The target is enamine/imine deaminase, with this sequence: MHWSGKIYWTEHRTRGQAEASDDRRTEGHAVTVHRRIRPFNTRDTYPEQNLDNDLCQAVVANGTVYVRGQIGQDLDTSESVGIGDVAAQAEQAMANITMLLEEAGSRMEHLVKLTIYLVDPRYREAVYRTVGRWTKGVHPISTGVVVSALARPEWLCEIDAVAVIPEEEK

The starting minibinder is: MAEEEIREVLEALRDGEIDEDDAFDELFDIFKENFNGPRKIVKAYNLFREIVEDPDFDPDEFVELIKELDKQQ

In silico complex, binder last:
């Protein structure tokens, strides 16, 4: 079985200040300015940090999917995965990205860019080997950087992504 | 499904013919074609890591775990 992005783009006729240069009038296919995938508040994700920000796991805007940096955390349960094991964390992060792209109506094949944050340059090979399995044949842009820390000390890598949504018809 | 291919990869790893990274690279391709989503691939990866920690791991045990995983949902 192959993974598939089955979500067909929903349409809405957007009203208001959507001005002249935007074309949102296609019959049966309204352009949605943007759509929120898995919204959350940071108080629920980082309760120990006294944060109160309304964010999303991904946003779809103008046919493009922007995926929030994913870490070694189960996307549904929020449980930490692979503590002390950067390869396991990268595996989970790439699976999360795949799921979010599919929920947004895209697929890994339509990935445009990854940004990879590492807490140690020695993790680069393990993380890129993992990423390579998920992106074989895809050829996304990739920027990898080493940072001093991520949002929690147990997180050893973080990966964000940008993809496009193909037009898909049945 | 693909039980023989999976078993052969695990046996090659146990025999020292390939390393863990190469073994999972092969398994990943099998899982990508046979599982119905990335969640199962991550679960299979974690099972693989646990099983191969024991250098005397049993390839048939892994195959059985993968068969059970494949049946979920």
């Amino acid at each position: 079985m192959h993974w598939s992005g089955k979500i067909y783009w929903t349409e809405h006729r957007t009203r208001g200040q959507a001005e002249a240069s935007d074309d949102r009038r296609t019959e049966g296919h309204a352009v949605t300015v943007h759509r929120r995938i898995r919204p959350f508040n940071t108080r629920d994700t980082y309760p120990e940090q006294n944060l109160d920000n309304d964010l999303c796991q991904a946003v779809v805007a103008n046919g493009t999917v922007y995926v929030r940096g994913q870490i070694g955390q189960d996307l549904d349960t929020s449980e930490s995965v692979g503590i002390g094991d950067v390869a396991a964390q990268a595996e989970q992060a790439m699976a999360n990205i795949t799921m979010l792209l599919e929920e947004a109506g895209s697929r890994m094949e339509h990935l445009v860019k990854l940004t990879i944050y590492l807490v140690d340059p020695r993790y680069r090979e393990a993380v890129y080997r993992t990423v390579g399995r998920w992106t074989k044949g895809v050829h996304p842009i990739s920027t990898g950087v080493v940072v001093s820390a991520l949002a929690r000390p147990e997180w050893l890598c973080e990966i964000d992504a940008v993809a496009v949504i193909p037009e898909e018809e049945k | 499904m693909a039980e023989e291919e999976i078993r052969e990869v695990l046996e090659a790893l146990r025999d020292g013919e390939i390393d863990e990274d190469d073994a999972f690279d092969e398994l990943f391709d099998i899982f990508k074609e046979n599982f119905n989503g990335p969640r199962k691939i991550v679960k299979a990866y974690n099972l693989f890591r646990e099983i191969v920690e024991d250098p005397d791991f049993d390839p048939d045990e892994f195959v059985e775990l993968i068969k059970e995983l494949d049946k979920q949902q």

Every structure and binding outcome here is computed, and nothing has been measured.

Does a mutant with glutamate in place of Asp21, tyrosine in place of Phe28 and proline in place of Arg39 help, hurt or make no difference? It hurts predicted binding badly, and the starting design remains the baseline. The binder's Asp21 normally rests against target Arg129, its Phe28 against target Arg133 and Trp134, and its Arg39 pairs with target Asp76. Proline cannot make that salt bridge, but the mutant has no reliable placement, so the cause is uncertain.

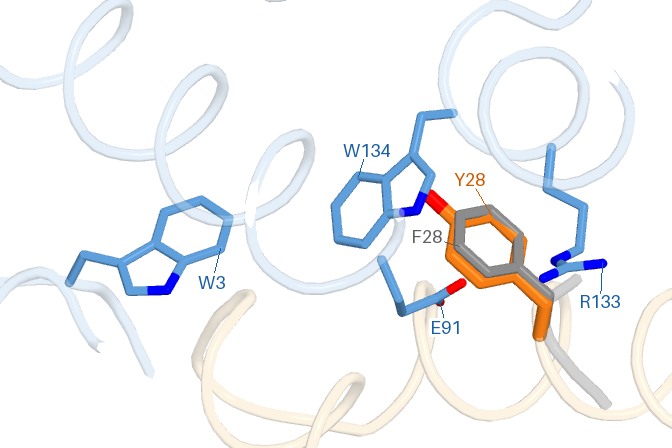
Tyrosine (orange) in place of binder Phe28 (gray), with target residues including Arg133 and Trp134 in blue. The close-ups each come from a single predicted structure, whose polar contacts are dashed; some don't hold up in repeat predictions, and the text doesn't count them.

With glutamate in place of Asp25, tyrosine in place of Phe28 and alanine in place of Val42, would the binder hold on more firmly? No, far less firmly, by prediction. The binder's Asp25 forms salt bridges with target Arg129 and Arg133, while its Val42 nestles against target Glu91, Gln92 and Ala95. Alanine would fill less of that space, though no dependable pose emerges to check.

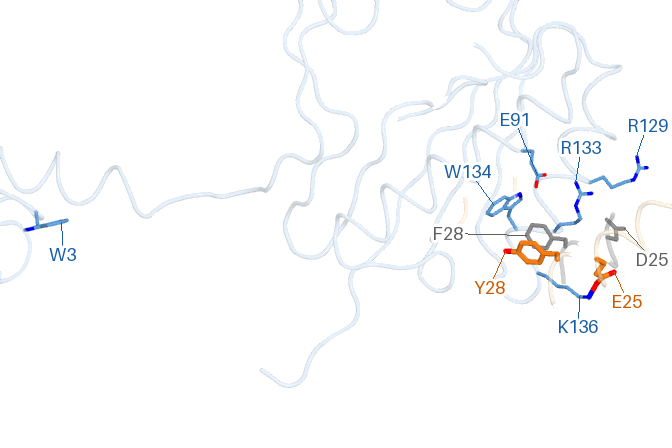
Tyrosine in place of Phe28 and glutamate in place of Asp25, with target Arg129, Arg133 and Trp134.

Are glutamine in place of Asp21 and glutamate in place of Asp25 expected to increase affinity? No, a decrease is expected. The new Gln21 still lies against target Arg129, but Glu25 only grazes target Arg133 and Lys136. The salt bridges from position 25 vanish, as does the one from binder Asp22 to Arg129. Since glutamate keeps the charge, side-chain length may matter too.

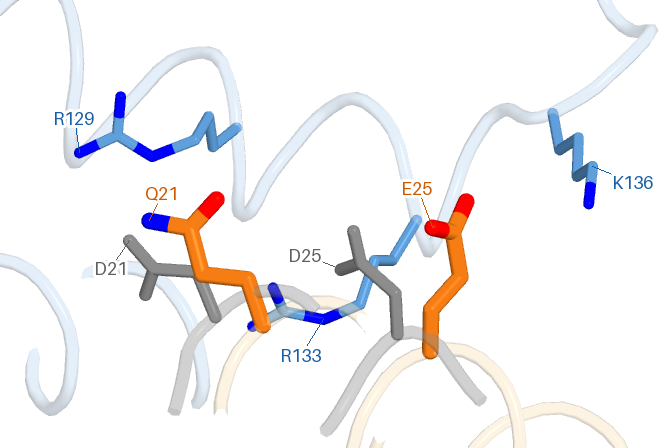
Glutamate in place of Asp25 and glutamine in place of Asp21, with target Arg129, Arg133 and Lys136.

Is a mutant with arginine in place of Asp21, glutamine in place of Asp25 and alanine in place of Tyr45 worse than the baseline? Yes, its modelled binding is worse. The binder shifts, and its Arg21 and Gln25 hydrogen-bond to the target backbone at Gly132 and Arg133, respectively. Its Ala45 still touches target Glu91 but loses the tyrosine's reach to Ala87 and Ala88. Binder Arg49 gains a salt bridge to Glu91 while nearing the like-charged Arg133. The gains apparently cannot offset the salt bridges lost from binder positions 22 and 25.

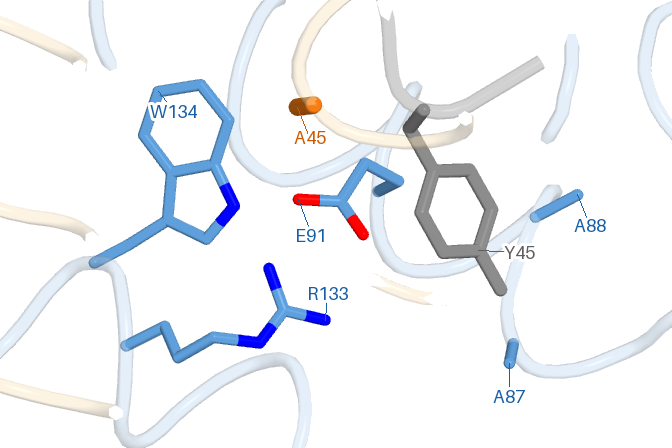
Alanine in place of Tyr45, with target Ala87, Ala88 and Glu91.

How do aspartate in place of Glu33 and isoleucine in place of Pro38 rate: helpful, harmful or neutral? Very harmful to predicted binding. Position 33 has no lasting target contact either way, and isoleucine meets the same target residues as proline: Ala95, Thr98, Met99 and Trp134. Farther along the helix, however, binder Val42 loses target Glu91 and Gln92, and binder Tyr45 loses target Ala87. The bulkier side chain may prop the helix away.

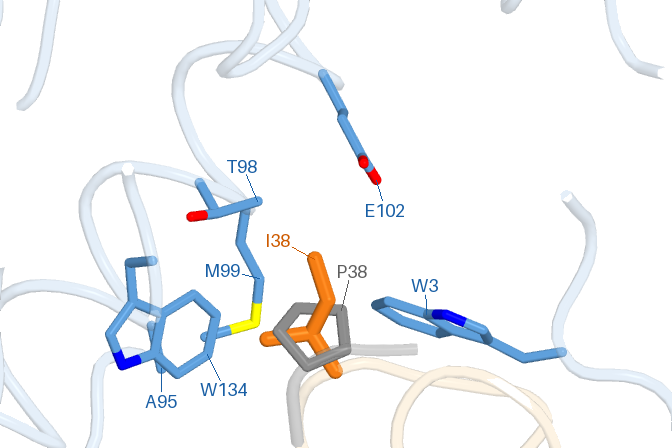
Isoleucine in place of Pro38, with target Ala95, Thr98, Met99 and Trp134.

Would alanine in place of Pro38 and lysine in place of Arg39 give a firmer hold? Yes, the computed hold is firmer, and this mutant becomes the baseline. The binder's Ala38 keeps target Ala95, Thr98 and Trp134, giving up Met99. Its Lys39 retains the salt bridge to target Asp76 and the contact with Met99, without arginine's close approach to the target's own Arg38. Less repulsion could explain the gain, though either change may contribute.

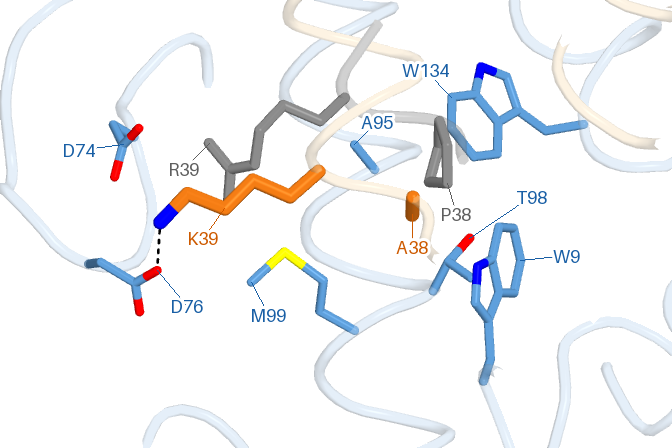
Alanine in place of Pro38 and lysine in place of Arg39, with target Asp76, Ala95, Met99 and Trp134.

Should serine in place of Asp21 and lysine in place of Tyr45 raise affinity? No, a steep fall is expected. The changes remove an acid beside target Arg129 and a ring lying over target Ala87, Ala88 and Glu91. Either loss could matter, but the resulting complex is too uncertain to interpret.

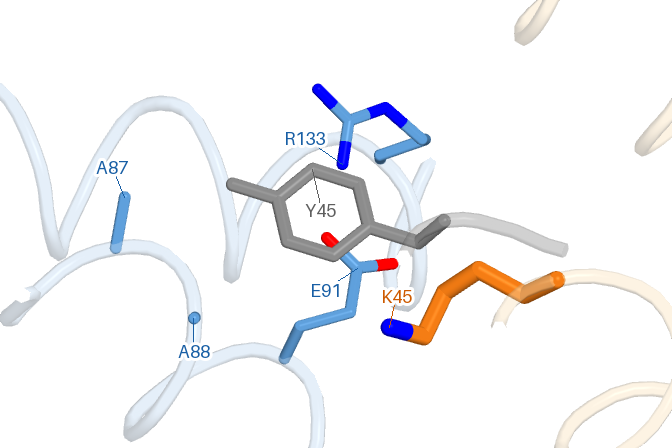
Lysine in place of Tyr45, with target Ala87, Ala88 and Glu91.

Does the binder fare worse with arginine in place of Ala12, tyrosine in place of Asn46 and isoleucine in place of Leu47? No, it is predicted to bind better, and all three changes join the baseline. Where asparagine only brushes target Val81, Ala88 and Gln92, the longer tyrosine leans on Val81 and hydrogen-bonds to Gln92, although binder Tyr45 loses target Ala87. Positions 12 and 47 make no consistent target contact before or after, so the new tyrosine is a plausible contributor, but it is not tested alone.

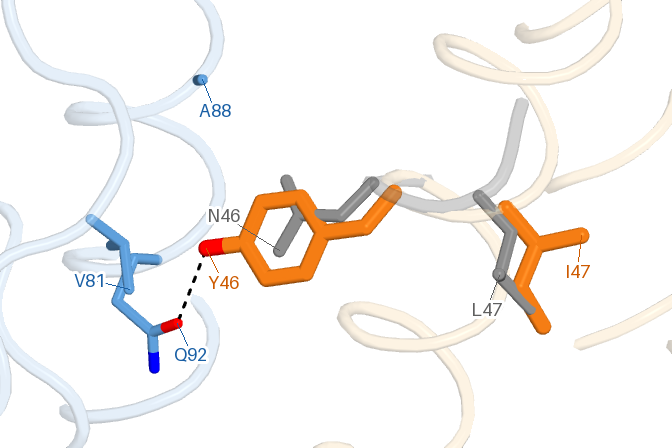
Tyrosine in place of Asn46 and isoleucine in place of Leu47, with target Val81, Ala88 and Gln92.

Do serine in place of Ala38 and histidine in place of Arg49 help, hurt or do neither? They hurt modelled binding severely. Serine keeps alanine's contacts and adds a hydrogen bond to the backbone of target Ala95, but histidine forfeits arginine's salt bridge to target Asp85. The binder shifts, and its Tyr46 leaves target Val81. Shorter and mostly uncharged, histidine is probably a poor partner for Asp85.

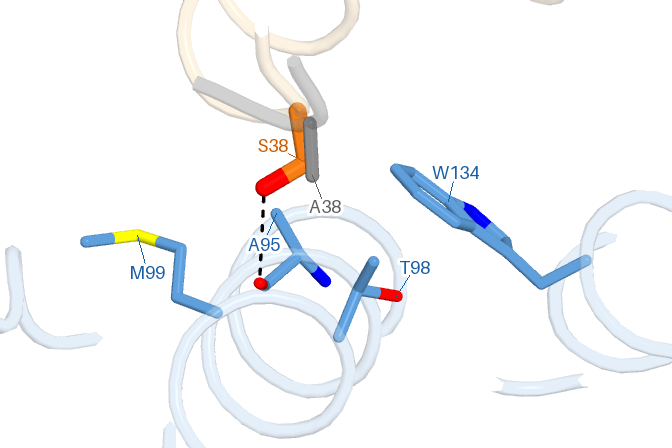
Serine in place of Ala38, with target Ala95, Thr98 and Trp134.

Given asparagine in place of Asp25 and leucine in place of Lys39, would the binder grip more tightly? No, the predicted grip is much looser. The binder sits differently, with its Asn25 touching and hydrogen-bonding to target Arg133, and its Leu39 against target Glu102. The salt bridges from these positions to target Arg129, Arg133 and Asp76 are gone, suggesting that paired charges help orient the binder.

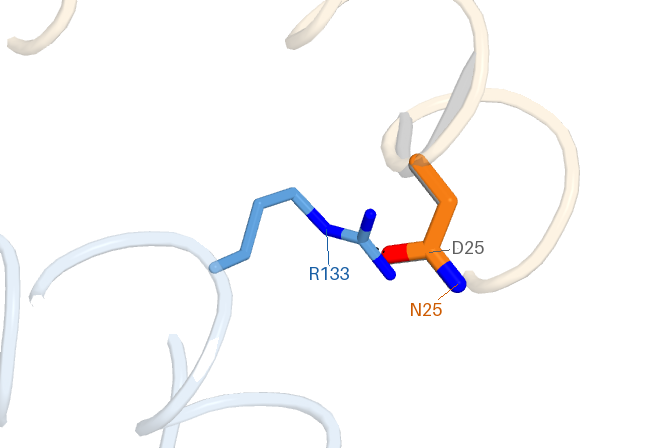
Asparagine in place of Asp25, with target Arg133 and the old binder overlaid on the new pose.

Is higher affinity expected from glutamine in place of Asp21 and tryptophan in place of Phe28? No, a large drop is expected. In this baseline, binder Asp21 forms a salt bridge with target Arg129, and glutamine keeps only the packing. Tryptophan touches target Arg133 and Trp134 just as phenylalanine does, so the contacts don't reveal whether its bulk adds to the damage.

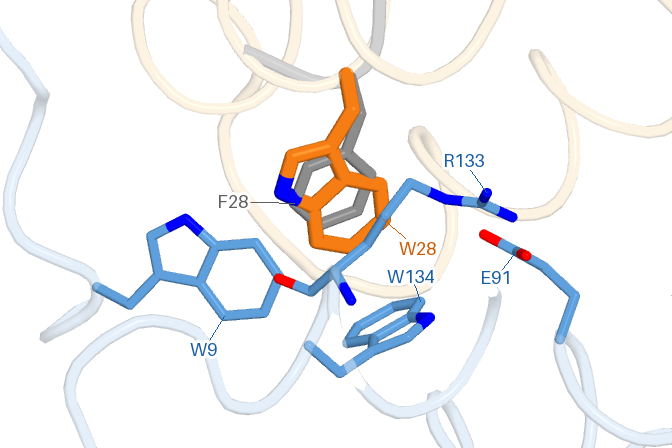
Tryptophan in place of Phe28, with target Arg133 and Trp134 and the old binder overlaid on the new pose.

Is a mutant with isoleucine in place of Asp21, serine in place of Tyr46 and asparagine in place of Arg49 weaker than the baseline? Yes, it is predicted to be far weaker. Isoleucine touches target Arg129 without pairing with its charge, while the shorter Ser46 and Asn49 let go of target Val81, Gln92 and Asp85. Binder Val42 also loses target Ala95. A new salt bridge from binder Lys39 to target Asp74 seems too little compensation.

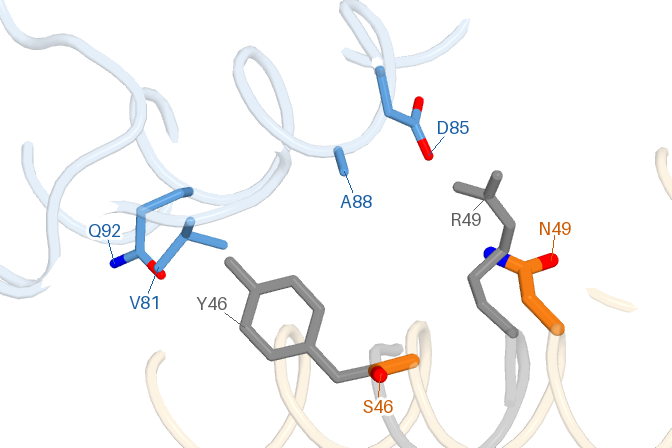
Serine in place of Tyr46 and asparagine in place of Arg49, with target Val81, Asp85 and Gln92.

Are serine in place of Asp25 and isoleucine in place of Phe28 a gain, a loss or a draw? A heavy loss in computed binding. The acid facing target Arg129 and Arg133 disappears along with the ring against Arg133 and Trp134. Flat rings often suit arginine and tryptophan neighbours, but without a trustworthy pose that explanation is tentative.

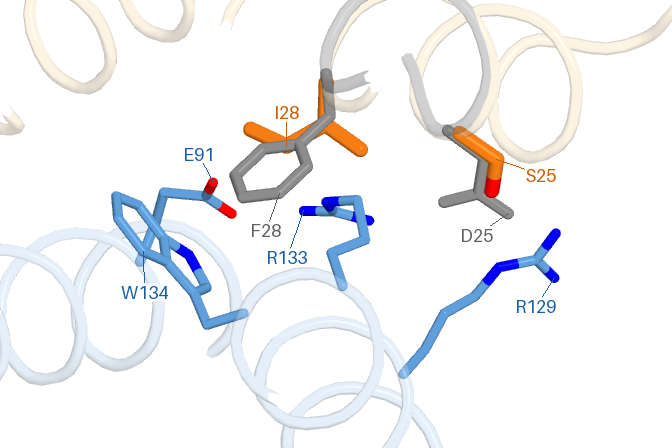
Serine in place of Asp25 and isoleucine in place of Phe28, overlaid on the earlier pose, with target Arg129, Arg133 and Trp134.

Would tryptophan in place of Phe28 and aspartate in place of Tyr45 strengthen the hold? No, the modelled hold is far weaker, and the binder finds no convincing position. Aspartate puts a negative charge where tyrosine lies against target Ala88 and Glu91, possibly repelling the latter. Tryptophan may also crowd the space beside target Arg133 and Trp134.

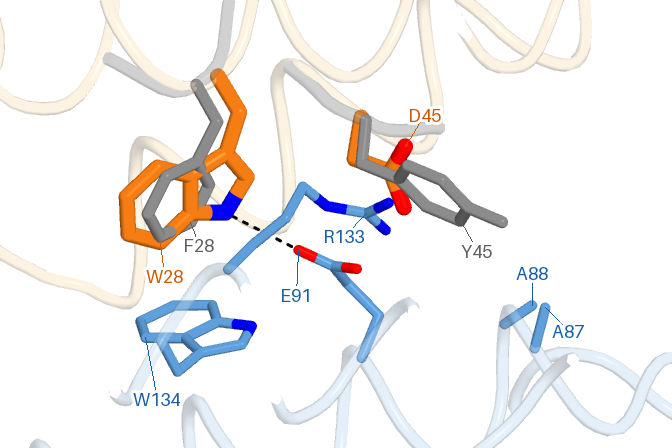
Tryptophan in place of Phe28 and aspartate in place of Tyr45, with target Ala88, Glu91, Arg133 and Trp134.

Are tyrosine in place of Phe24 and asparagine in place of Lys43 expected to increase affinity? Yes, an increase is expected, and both changes are kept. Tyrosine preserves the ring's contact with target Arg133 and adds packing and a hydrogen bond with target Glu91. The binder shifts, and its Asp25 stops packing against Arg133 but keeps its salt bridges. Neither residue at position 43 steadily touches the target, which points to the added hydroxyl without isolating it.

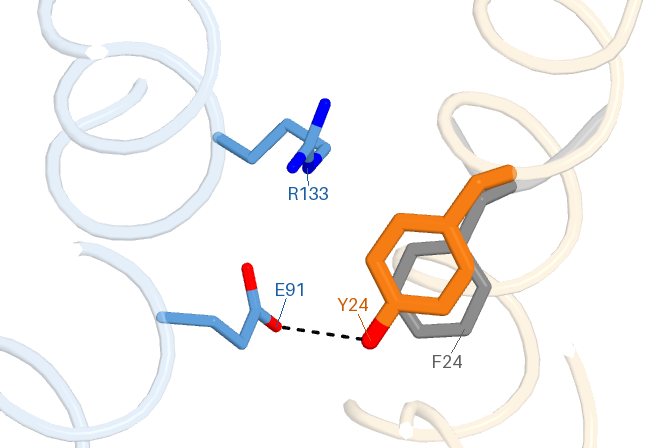
Tyrosine in place of Phe24, with target Glu91 and Arg133.

This last mutant is the best overall, with a confidently modelled interface and far better predicted binding than the start: MAEEEIREVLERLRDGEIDEDDAYDELFDIFKENFNGAKKIVNAYYIFREIVEDPDFDPDEFVELIKELDKQQ

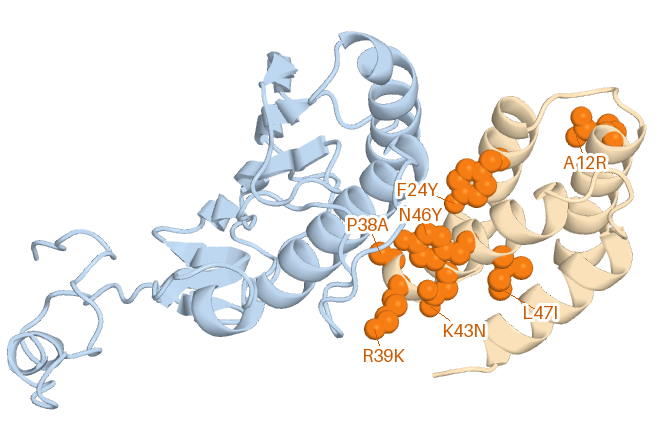
The whole final complex, with the target pale blue, the binder pale orange and side chains that differ from the start as orange spheres.

What does this target want from a binder? Because the changes come in groups, lessons about single positions are inferences. On the binder's second helix, the predictions favor acids facing the target's basic patch: Asp21, Asp22 and Asp25 pair with target Arg129, Asp25 also with target Arg133, and binder Asp29 with target Lys136. Beside them belong aromatic rings, the binder's Tyr24 against target Glu91 and Arg133, and its Phe28 against Arg133 and Trp134.

On the third helix, they favor a small Ala38 and nonpolar Ile41 and Val42 over the surface around target Ala95 and Trp134. The binder's Tyr45 covers target Ala88 and Glu91, and its Tyr46 reaches target Val81 and Gln92. Long, positive side chains flank this strip, with binder Lys39 and Arg49 meeting target Asp76 and Asp85, respectively.

The predictions disfavor every mutant that replaces binder Asp21, Asp25, Phe28, Tyr45 or Arg49, even with a close relative. They also argue against bulk at position 38, an uncharged residue at 39 and a short side chain at 46.